The target is a DUF4176 domain-containing protein from Coriobacteriales.

Target sequence: MITNLDWLPVGSVVGLEGGERPVMIAGVMVTDGETSQLWDYLGYPYPEGRQQAGDFFFNKPQINEIYHVGFMNSTACAFQAYVEDKTPEFEEDKAKHKGAK

Starting nanobody, numbered sequentially along the chain: QVQLQESGGGLVQAGGSLRLSCAASGRNVSSYLLGWFRQAPGKEREFVATVKSDGRPLVYADFVKGRFTLSRDNAKNMVYLQMNSLKPEDTAVYYCGALRYTIDGGERTFHEYWGQGTQVTVSS

Here is the predicted structure of the unmutated complex.
Amino acid sequence: MITNLDWLPVGSVVGLEGGERPVMIAGVMVTDGETSQLWDYLGYPYPEGRQQAGDFFFNKPQINEIYHVGFMNSTACAFQAYVEDKTPEFEEDKAKHKGAK
Amino acid sequence: QVQLQESGGGLVQAGGSLRLSCAASGRNVSSYLLGWFRQAPGKEREFVATVKSDGRPLVYADFVKGRFTLSRDNAKNMVYLQMNSLKPEDTAVYYCGALRYTIDGGERTFHEYWGQGTQVTVSS
Repeated sequence: MITNLDWLPVGSVVGLEGGERPVMIAGVMVTDGETSQLWDYLGYPYPEGRQQAGDFFFNKPQINEIYHVGFMNSTACAFQAYVEDKTPEFEEDKAKHKGAK
Repeated sequence: QVQLQESGGGLVQAGGSLRLSCAASGRNVSSYLLGWFRQAPGKEREFVATVKSDGRPLVYADFVKGRFTLSRDNAKNMVYLQMNSLKPEDTAVYYCGALRYTIDGGERTFHEYWGQGTQVTVSS
């Protein structure tokens, strides 16, 4: 069973700790261009999608509900494998950028 | 090259069970994600289940609804799909896939290897 500690595919819809509305995952292993901070996910409000000022950057532990796991085909599965392979390097990079704030 | 061989298919009555096996071999096979897909006549190949590199299931398709269990033996490069409570809608050729995605210089490349498939037929 997939949990919030696992990488969720793009198109997943989740609930965030402290949030009132669901968020749709639109990107993984992302950089916030304003802060240069690395985040596990980029999301948009559900069901509206991307709004002018509605970008959500968040990490796996902030997810407290999984409403929907996104669509998976062979290319999505291949990308999931890539994300798994890159996770150690990504976590190392996150630690460096957090320290550099 | 990755080579995949499925086995364990057959004819079974609705409500029955089958266990599919996939033997994977080849250079760098351990760097691929292994998973099960199926294709019914006249339909596109669809995702069934895949296993994470650490041996835990990653995702199951919604139509599985807890009926199938996927496991992996990395020492033998084997993947197993235990199928229970089979329905006529599960009738398909089941394929084992070895999948990898790379980004090199901004160019994405999908690497896909497939077995020959094993037929599963569920009679009503």

Nothing here was measured: the structures were computed, and each effect on binding reflects how a prediction model rated the interface.

## Round 1: D104S

The first substitution, D104S, removed a negative charge from the binder's CDR3, at a position with no consistent contact with the target. It was predicted to be neutral. The serine did not reach the target either, which probably explains the indifference. A salt bridge appeared elsewhere, between binder K52 and target E84, but the starting design remained the baseline.

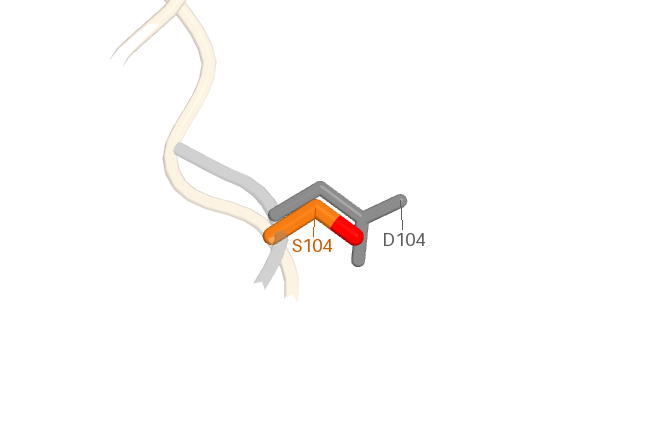
Close-up of D104S, with the old side chain in gray and the new one in orange; target residues are blue in these views, though none is near enough to be drawn here. Here and below, any dashes link polar atoms that lie close in one sampled model; the discussion ignores those that don't recur across predictions.

## Round 2: T102S

In CDR3, T102 only grazed the target's Y82, and T102S took away its methyl group. The variant scored level with the baseline and was not kept. Serine lost the light contact, while binder F37 picked up one with target N73. The threonine had apparently been contributing little.

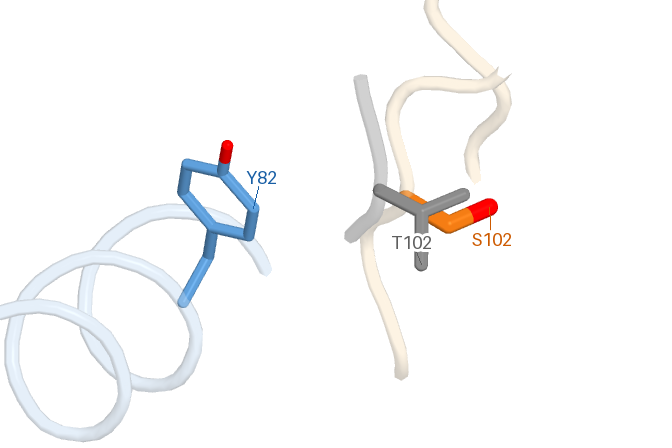
Close-up of T102S with target residue Y82.

## Round 3: T102I

T102I put a larger, hydrophobic side chain at the same spot beside the target's Y82. The predicted effect was negligible, and the baseline stood. Isoleucine brushed Y82 just as lightly as threonine had. With both smaller and larger residues tolerated, position 102 seemed to lie at the rim of the interface.

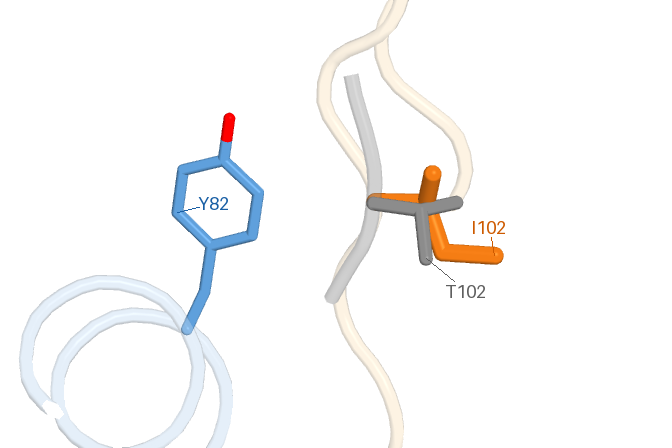
Close-up of T102I with target residue Y82.

## Round 4: K52T

The binder's K52, in CDR2, formed a salt bridge with D6 in a loop of the target. K52T replaced it with a short, uncharged residue. This was predicted to be harmless, though it offered no gain and was set aside.

The threonine made only glancing contact with target E84. However, binder R56 now paired with D6, and binder L58 and L33 gained contacts with target D6 and Q80, respectively. The nearby arginine may have covered for the missing lysine.

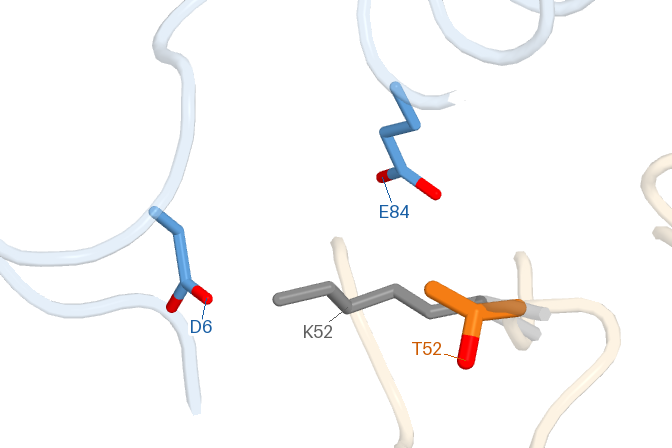
Close-up of K52T with target residues D6 and E84.

## Round 5: L33F+F110Y

L33F+F110Y enlarged two binder residues that faced a helical stretch of the target. L33, in CDR1, rested against target A81, and F110, in CDR3, against T75 and A78. The pair scored about the same as the baseline and was not carried forward.

F33 reached target C77 as well as A81. Y110 retained the old contacts and also met target S74, forming a hydrogen bond with it. There was evidently room for both rings, but the extra contacts brought no predicted benefit.

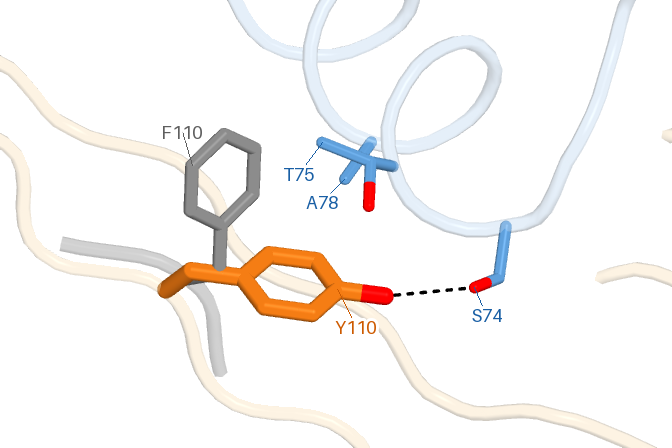
Close-up of F110Y with target residues S74, T75 and A78.

## Round 6: E112N

E112, late in the binder's CDR3, lightly touched the target's S74 and T75. Swapping it for a shorter amide with E112N was predicted to be neutral, so the baseline was unchanged. Asparagine skimmed those residues and target A78, and binder K52 formed a salt bridge with target E84. A negative charge did not appear necessary at position 112.

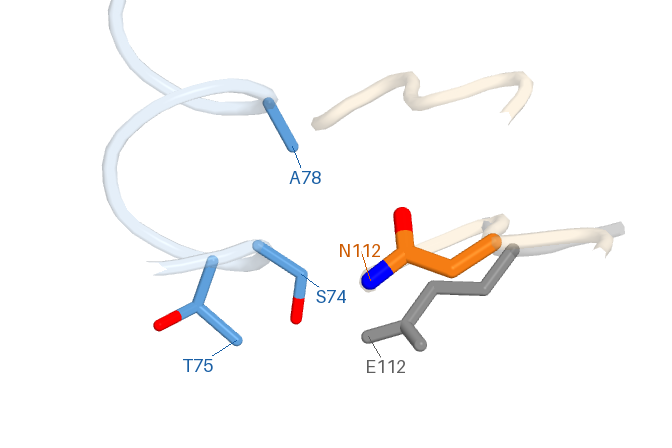
Close-up of E112N with target residues S74, T75 and A78.

## Round 7: L99E+Y101H

L99E+Y101H made two CDR3 positions more polar. L99 lay against the target's S74 and A78, while Y101 covered A78, F79 and Y82. The predicted effect was strongly negative, and the pair was discarded.

The binder could no longer be placed reliably on the target, leaving no new contacts to interpret. Burying a glutamate against an uncharged surface is costly, and histidine offers less hydrophobic area than tyrosine. Either substitution, or both, could have been responsible.

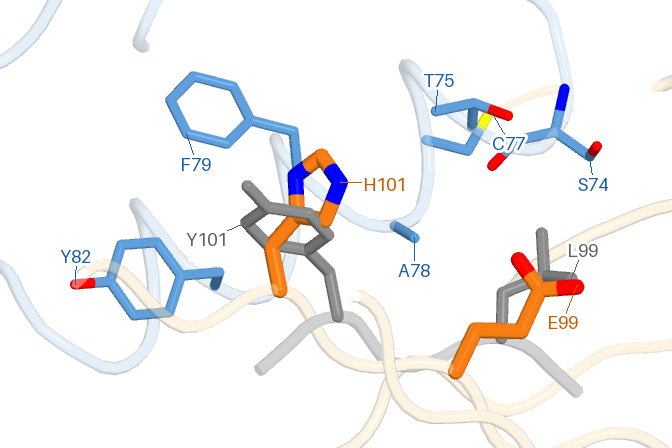
Close-up of L99E+Y101H with target residues S74, T75, C77, A78, F79 and Y82.

## Round 8: L99A

L99A trimmed the leucine that sat against target S74 and A78 down to a methyl group. This variant scored on a par with the baseline and did not replace it. Alanine kept only faint contact with both residues, and the salt bridge from binder K52 to target E84 appeared again. The leucine's bulk therefore seemed dispensable, at least when its replacement was nonpolar.

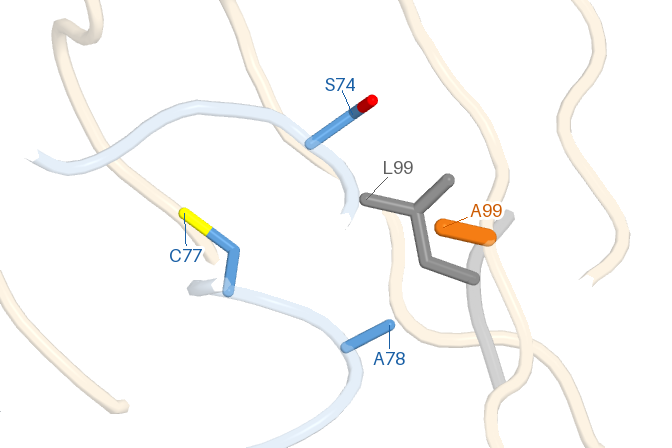
Close-up of L99A with target residues S74, C77 and A78.

## Round 9: L99R

With L99R, the same leucine facing target S74 and A78 became a long, positively charged residue. The substitution was predicted to be highly deleterious and was dropped.

As in round 7, no dependable binding arrangement emerged, but this time a single substitution was enough. Arginine probably could not fit here without burying its charge away from water. That reading would also suit the earlier glutamate variant and the tolerance for alanine.

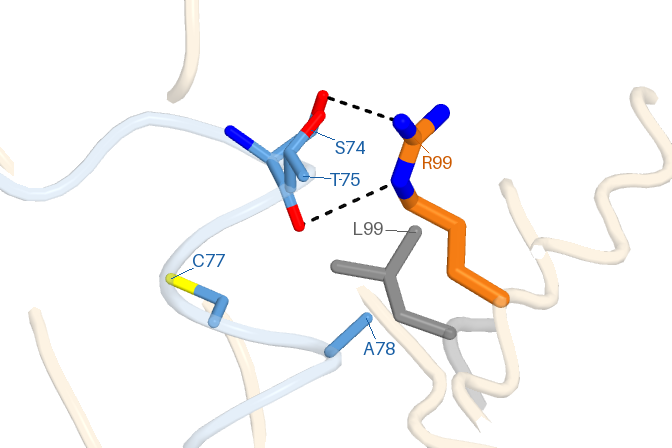
Close-up of L99R with target residues S74, T75, C77 and A78.

## Round 10: S30R

S30R added a positive charge to the binder's CDR1, where the serine had no lasting contact with the target. The predicted effect was essentially nil, and the starting design stayed as the baseline. Even the long arginine found no steady partner, suggesting that the position lay outside the interface. The only contact gained was between binder F37 and target N73.

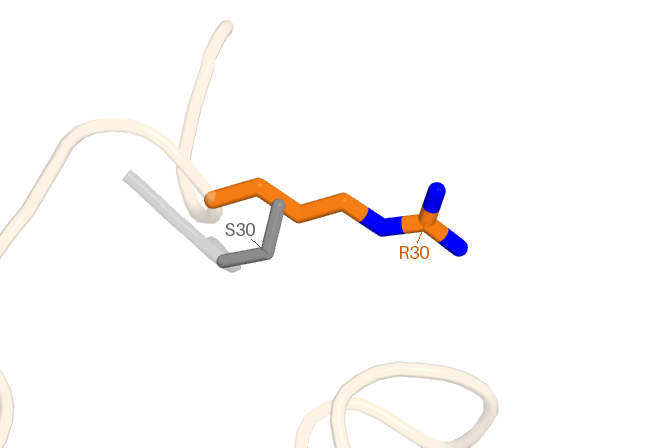
Close-up of S30R, with no target residue near enough to be drawn.

## Round 11: V59I+R100N

V59I+R100N altered two loops of the binder. V59, in CDR2, just reached the target's I2, and R100, in CDR3, grazed A78. Together the substitutions were predicted to be beneficial, and this design became the new baseline.

I59 settled against target I2 and M72, both hydrophobic loop residues. N100 made light contacts with target A78, A81, Y82 and D85, and binder F37 gained target N73. Isoleucine's extra carbon may have filled a gap, and the compact asparagine may have sat more easily along the helical surface. Neither substitution was tested alone, so the credit belongs to the pair.

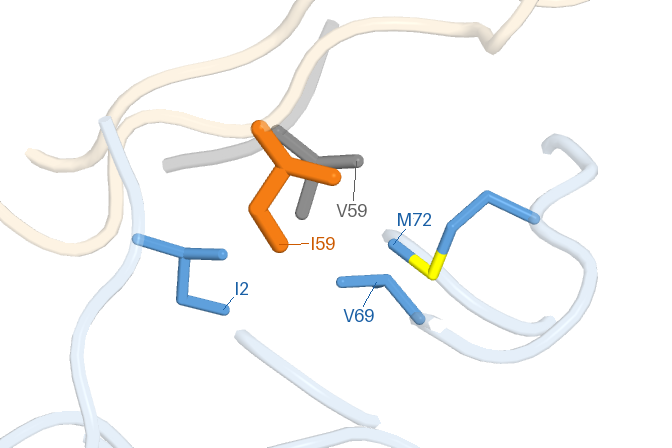
Close-up of V59I with target residues I2, V69 and M72.

## Round 12: K52E

In the new baseline, binder K52 lay against target E84 and formed a salt bridge with D85. K52E reversed its charge. The variant scored below the baseline, so the lysine stayed.

The glutamate contacted target A81 and sat close to the negatively charged D85. Turning an attraction into a repulsion likely caused the drop. Since threonine had been tolerated in the starting design, avoiding an acid here may matter more than keeping a base.

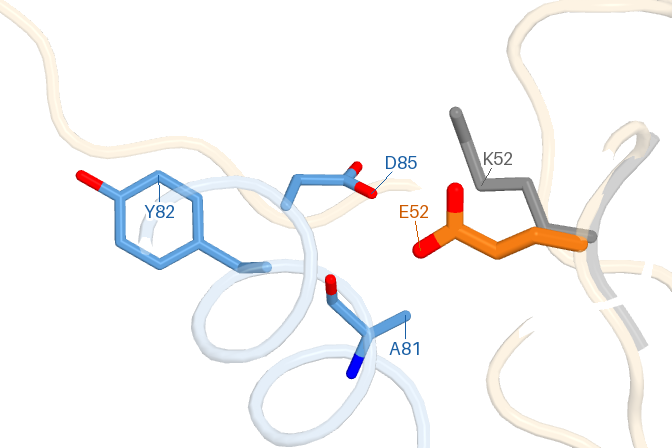
Close-up of K52E with target residues A81, Y82 and D85, with the old binder laid onto the new pose.

## Round 13: R56N+E112Y

R56N+E112Y removed two charges from the binder. R56, in CDR2, was in slight contact with target D6, and E112 now formed a hydrogen bond with target S74. The combination was predicted to be very harmful and was rejected.

N56 had no consistent target contact. Y112 leaned on target S74 and T75 without the hydrogen bond, and binder T50 lost its contact with target C77. The bulky ring may have nudged the binder out of position, though this round could not separate the two substitutions.

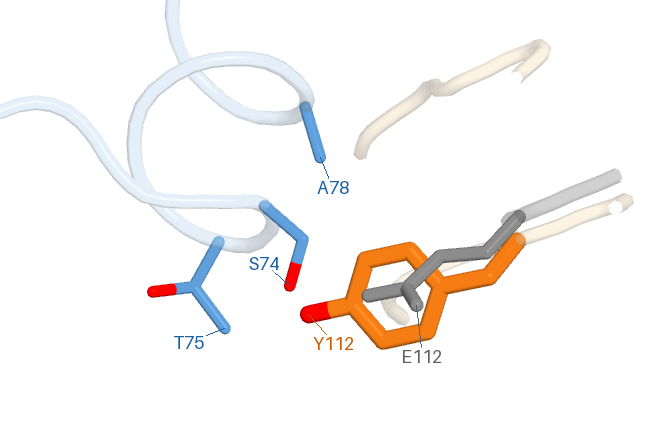
Close-up of E112Y with target residues S74, T75 and A78.

## Round 14: R56I

R56I changed only the arginine that brushed target D6, making the position hydrophobic. It was predicted to be neutral, and the baseline was retained. Isoleucine made no steady contact with the target, so the arginine appeared expendable in this design. That casts more suspicion on E112Y in the previous round, although asparagine at position 56 need not behave like isoleucine.

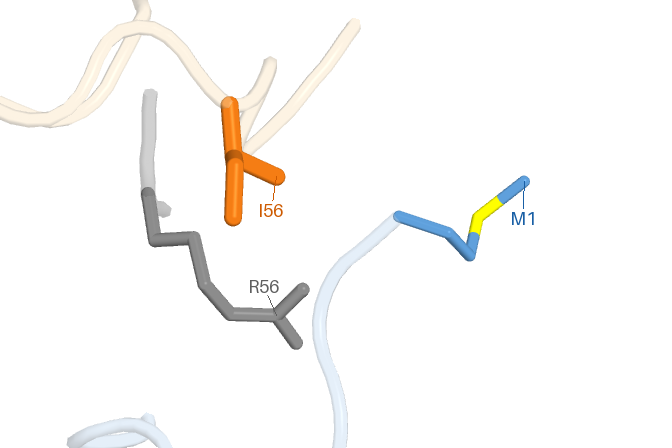
Close-up of R56I with target residue M1, with the old binder laid onto the new pose.

## Round 15: L33W+N100M

At this stage binder L33 nestled against target C77, Q80 and A81, while N100 skimmed A78, A81, Y82 and D85. L33W+N100M put larger side chains at both positions. The predicted effect was negative, and neither was adopted.

W33 contacted target A81 and E84 but not C77 or Q80, and M100 made no consistent contact at all. Tryptophan may have been too large for a site that had accommodated phenylalanine, or the loss of asparagine's light contacts may have mattered.

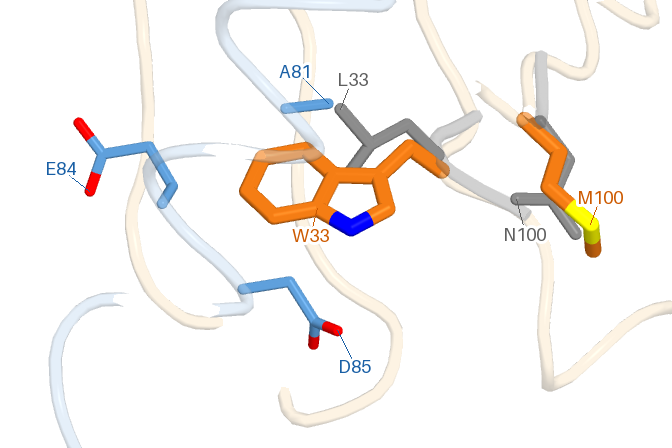
Close-up of L33W+N100M with target residues A81, E84 and D85, with the old binder laid onto the new pose.

## Round 16: L99F

L99F placed an aromatic ring where the binder's leucine met target S74, C77 and A78. It scored above the baseline and was carried forward alongside V59I+R100N.

Phenylalanine contacted the same target residues. Elsewhere, binder F37 gained target C77, and binder K52 gained target A81. These small helical side chains probably left room for a broad, flat ring to fit more snugly. This agreed with the earlier variants at position 99, where alanine was tolerated and both designs carrying a charge fared far worse.

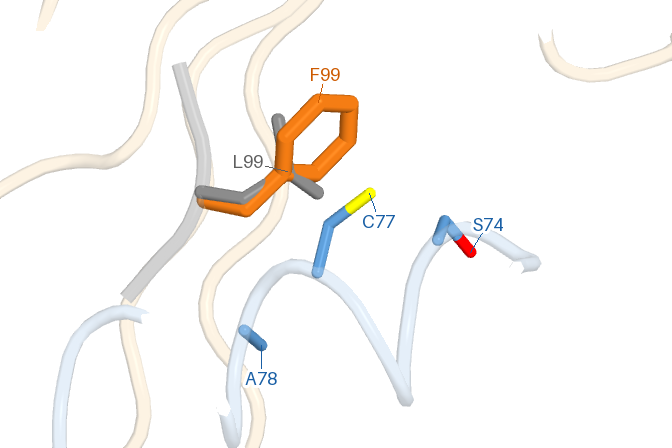
Close-up of L99F with target residues S74, C77 and A78.

## Round 17: L58M

The backbone of binder L58, in CDR2, formed a hydrogen bond with the backbone of target I2. L58M exchanged the branched side chain for a more flexible, unbranched one. The substitution was predicted to be harmful, and the baseline held.

M58 touched target Q80, and the backbone hydrogen bond was gone. Binder K52 gained a salt bridge with target D6, and binder I59 reached target P9. Meanwhile, binder L33, F37 and K52 lost their contacts with target Q80, S74 and A81, respectively. Such scattered changes suggest that the binder shifted, and that leucine had helped hold CDR2 in place.

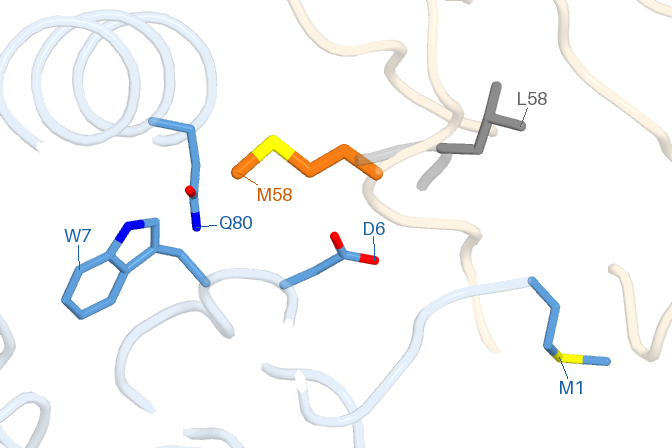
Close-up of L58M with target residues M1, D6, W7 and Q80.

## What the predictions favored

The best design came from round 16 and carried V59I+L99F+R100N. It scored far above the starting nanobody, although its predicted interface was only moderately confident.

Final sequence: QVQLQESGGGLVQAGGSLRLSCAASGRNVSSYLLGWFRQAPGKEREFVATVKSDGRPLIYADFVKGRFTLSRDNAKNMVYLQMNSLKPEDTAVYYCGAFNYTIDGGERTFHEYWGQGTQVTVSS

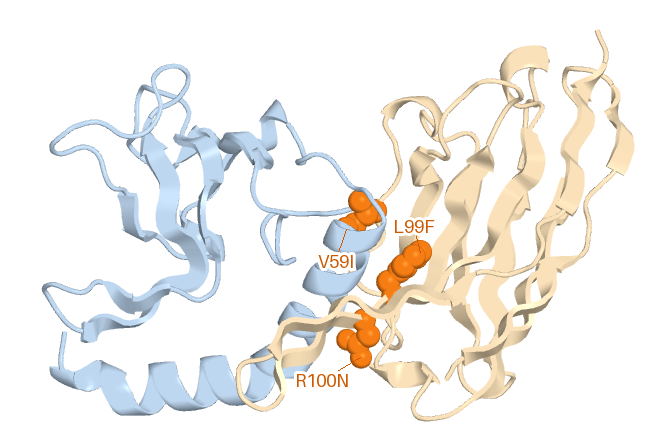
The whole final complex, with the target in pale blue, the binder in pale orange and the side chains that differ from the start as orange spheres.

The predictions favored hydrophobic and aromatic side chains over the target's helical surface from S74 to Y82. Binder F99 covered S74, C77 and A78, while binder Y101 lay against A78, F79 and Y82 and made a backbone hydrogen bond with A78. The binder's L33, I103 and F110 surrounded them, together with framework residues F37, F47 and W114. Phenylalanine was the best residue tried at position 99, and charge there was the clearest thing to avoid.

CDR2 held the neighboring target loops. Here the predictions favored leucine over methionine at position 58, preserving the backbone hydrogen bond to target I2. They also favored I59 against target I2 and M72, tested only in combination with the compact, polar N100.

Around the edges, binder position 52 suited lysine, or threonine in the starting design, but not an acid beside target E84 and D85. Position 112 accepted glutamate or asparagine near target S74. The pairs R56N+E112Y and L33W+N100M were disfavored, which argues for caution with large rings at 112 and 33. The substitutions tried at binder positions 30, 102 and 104, which had little or no target contact, made no appreciable predicted difference.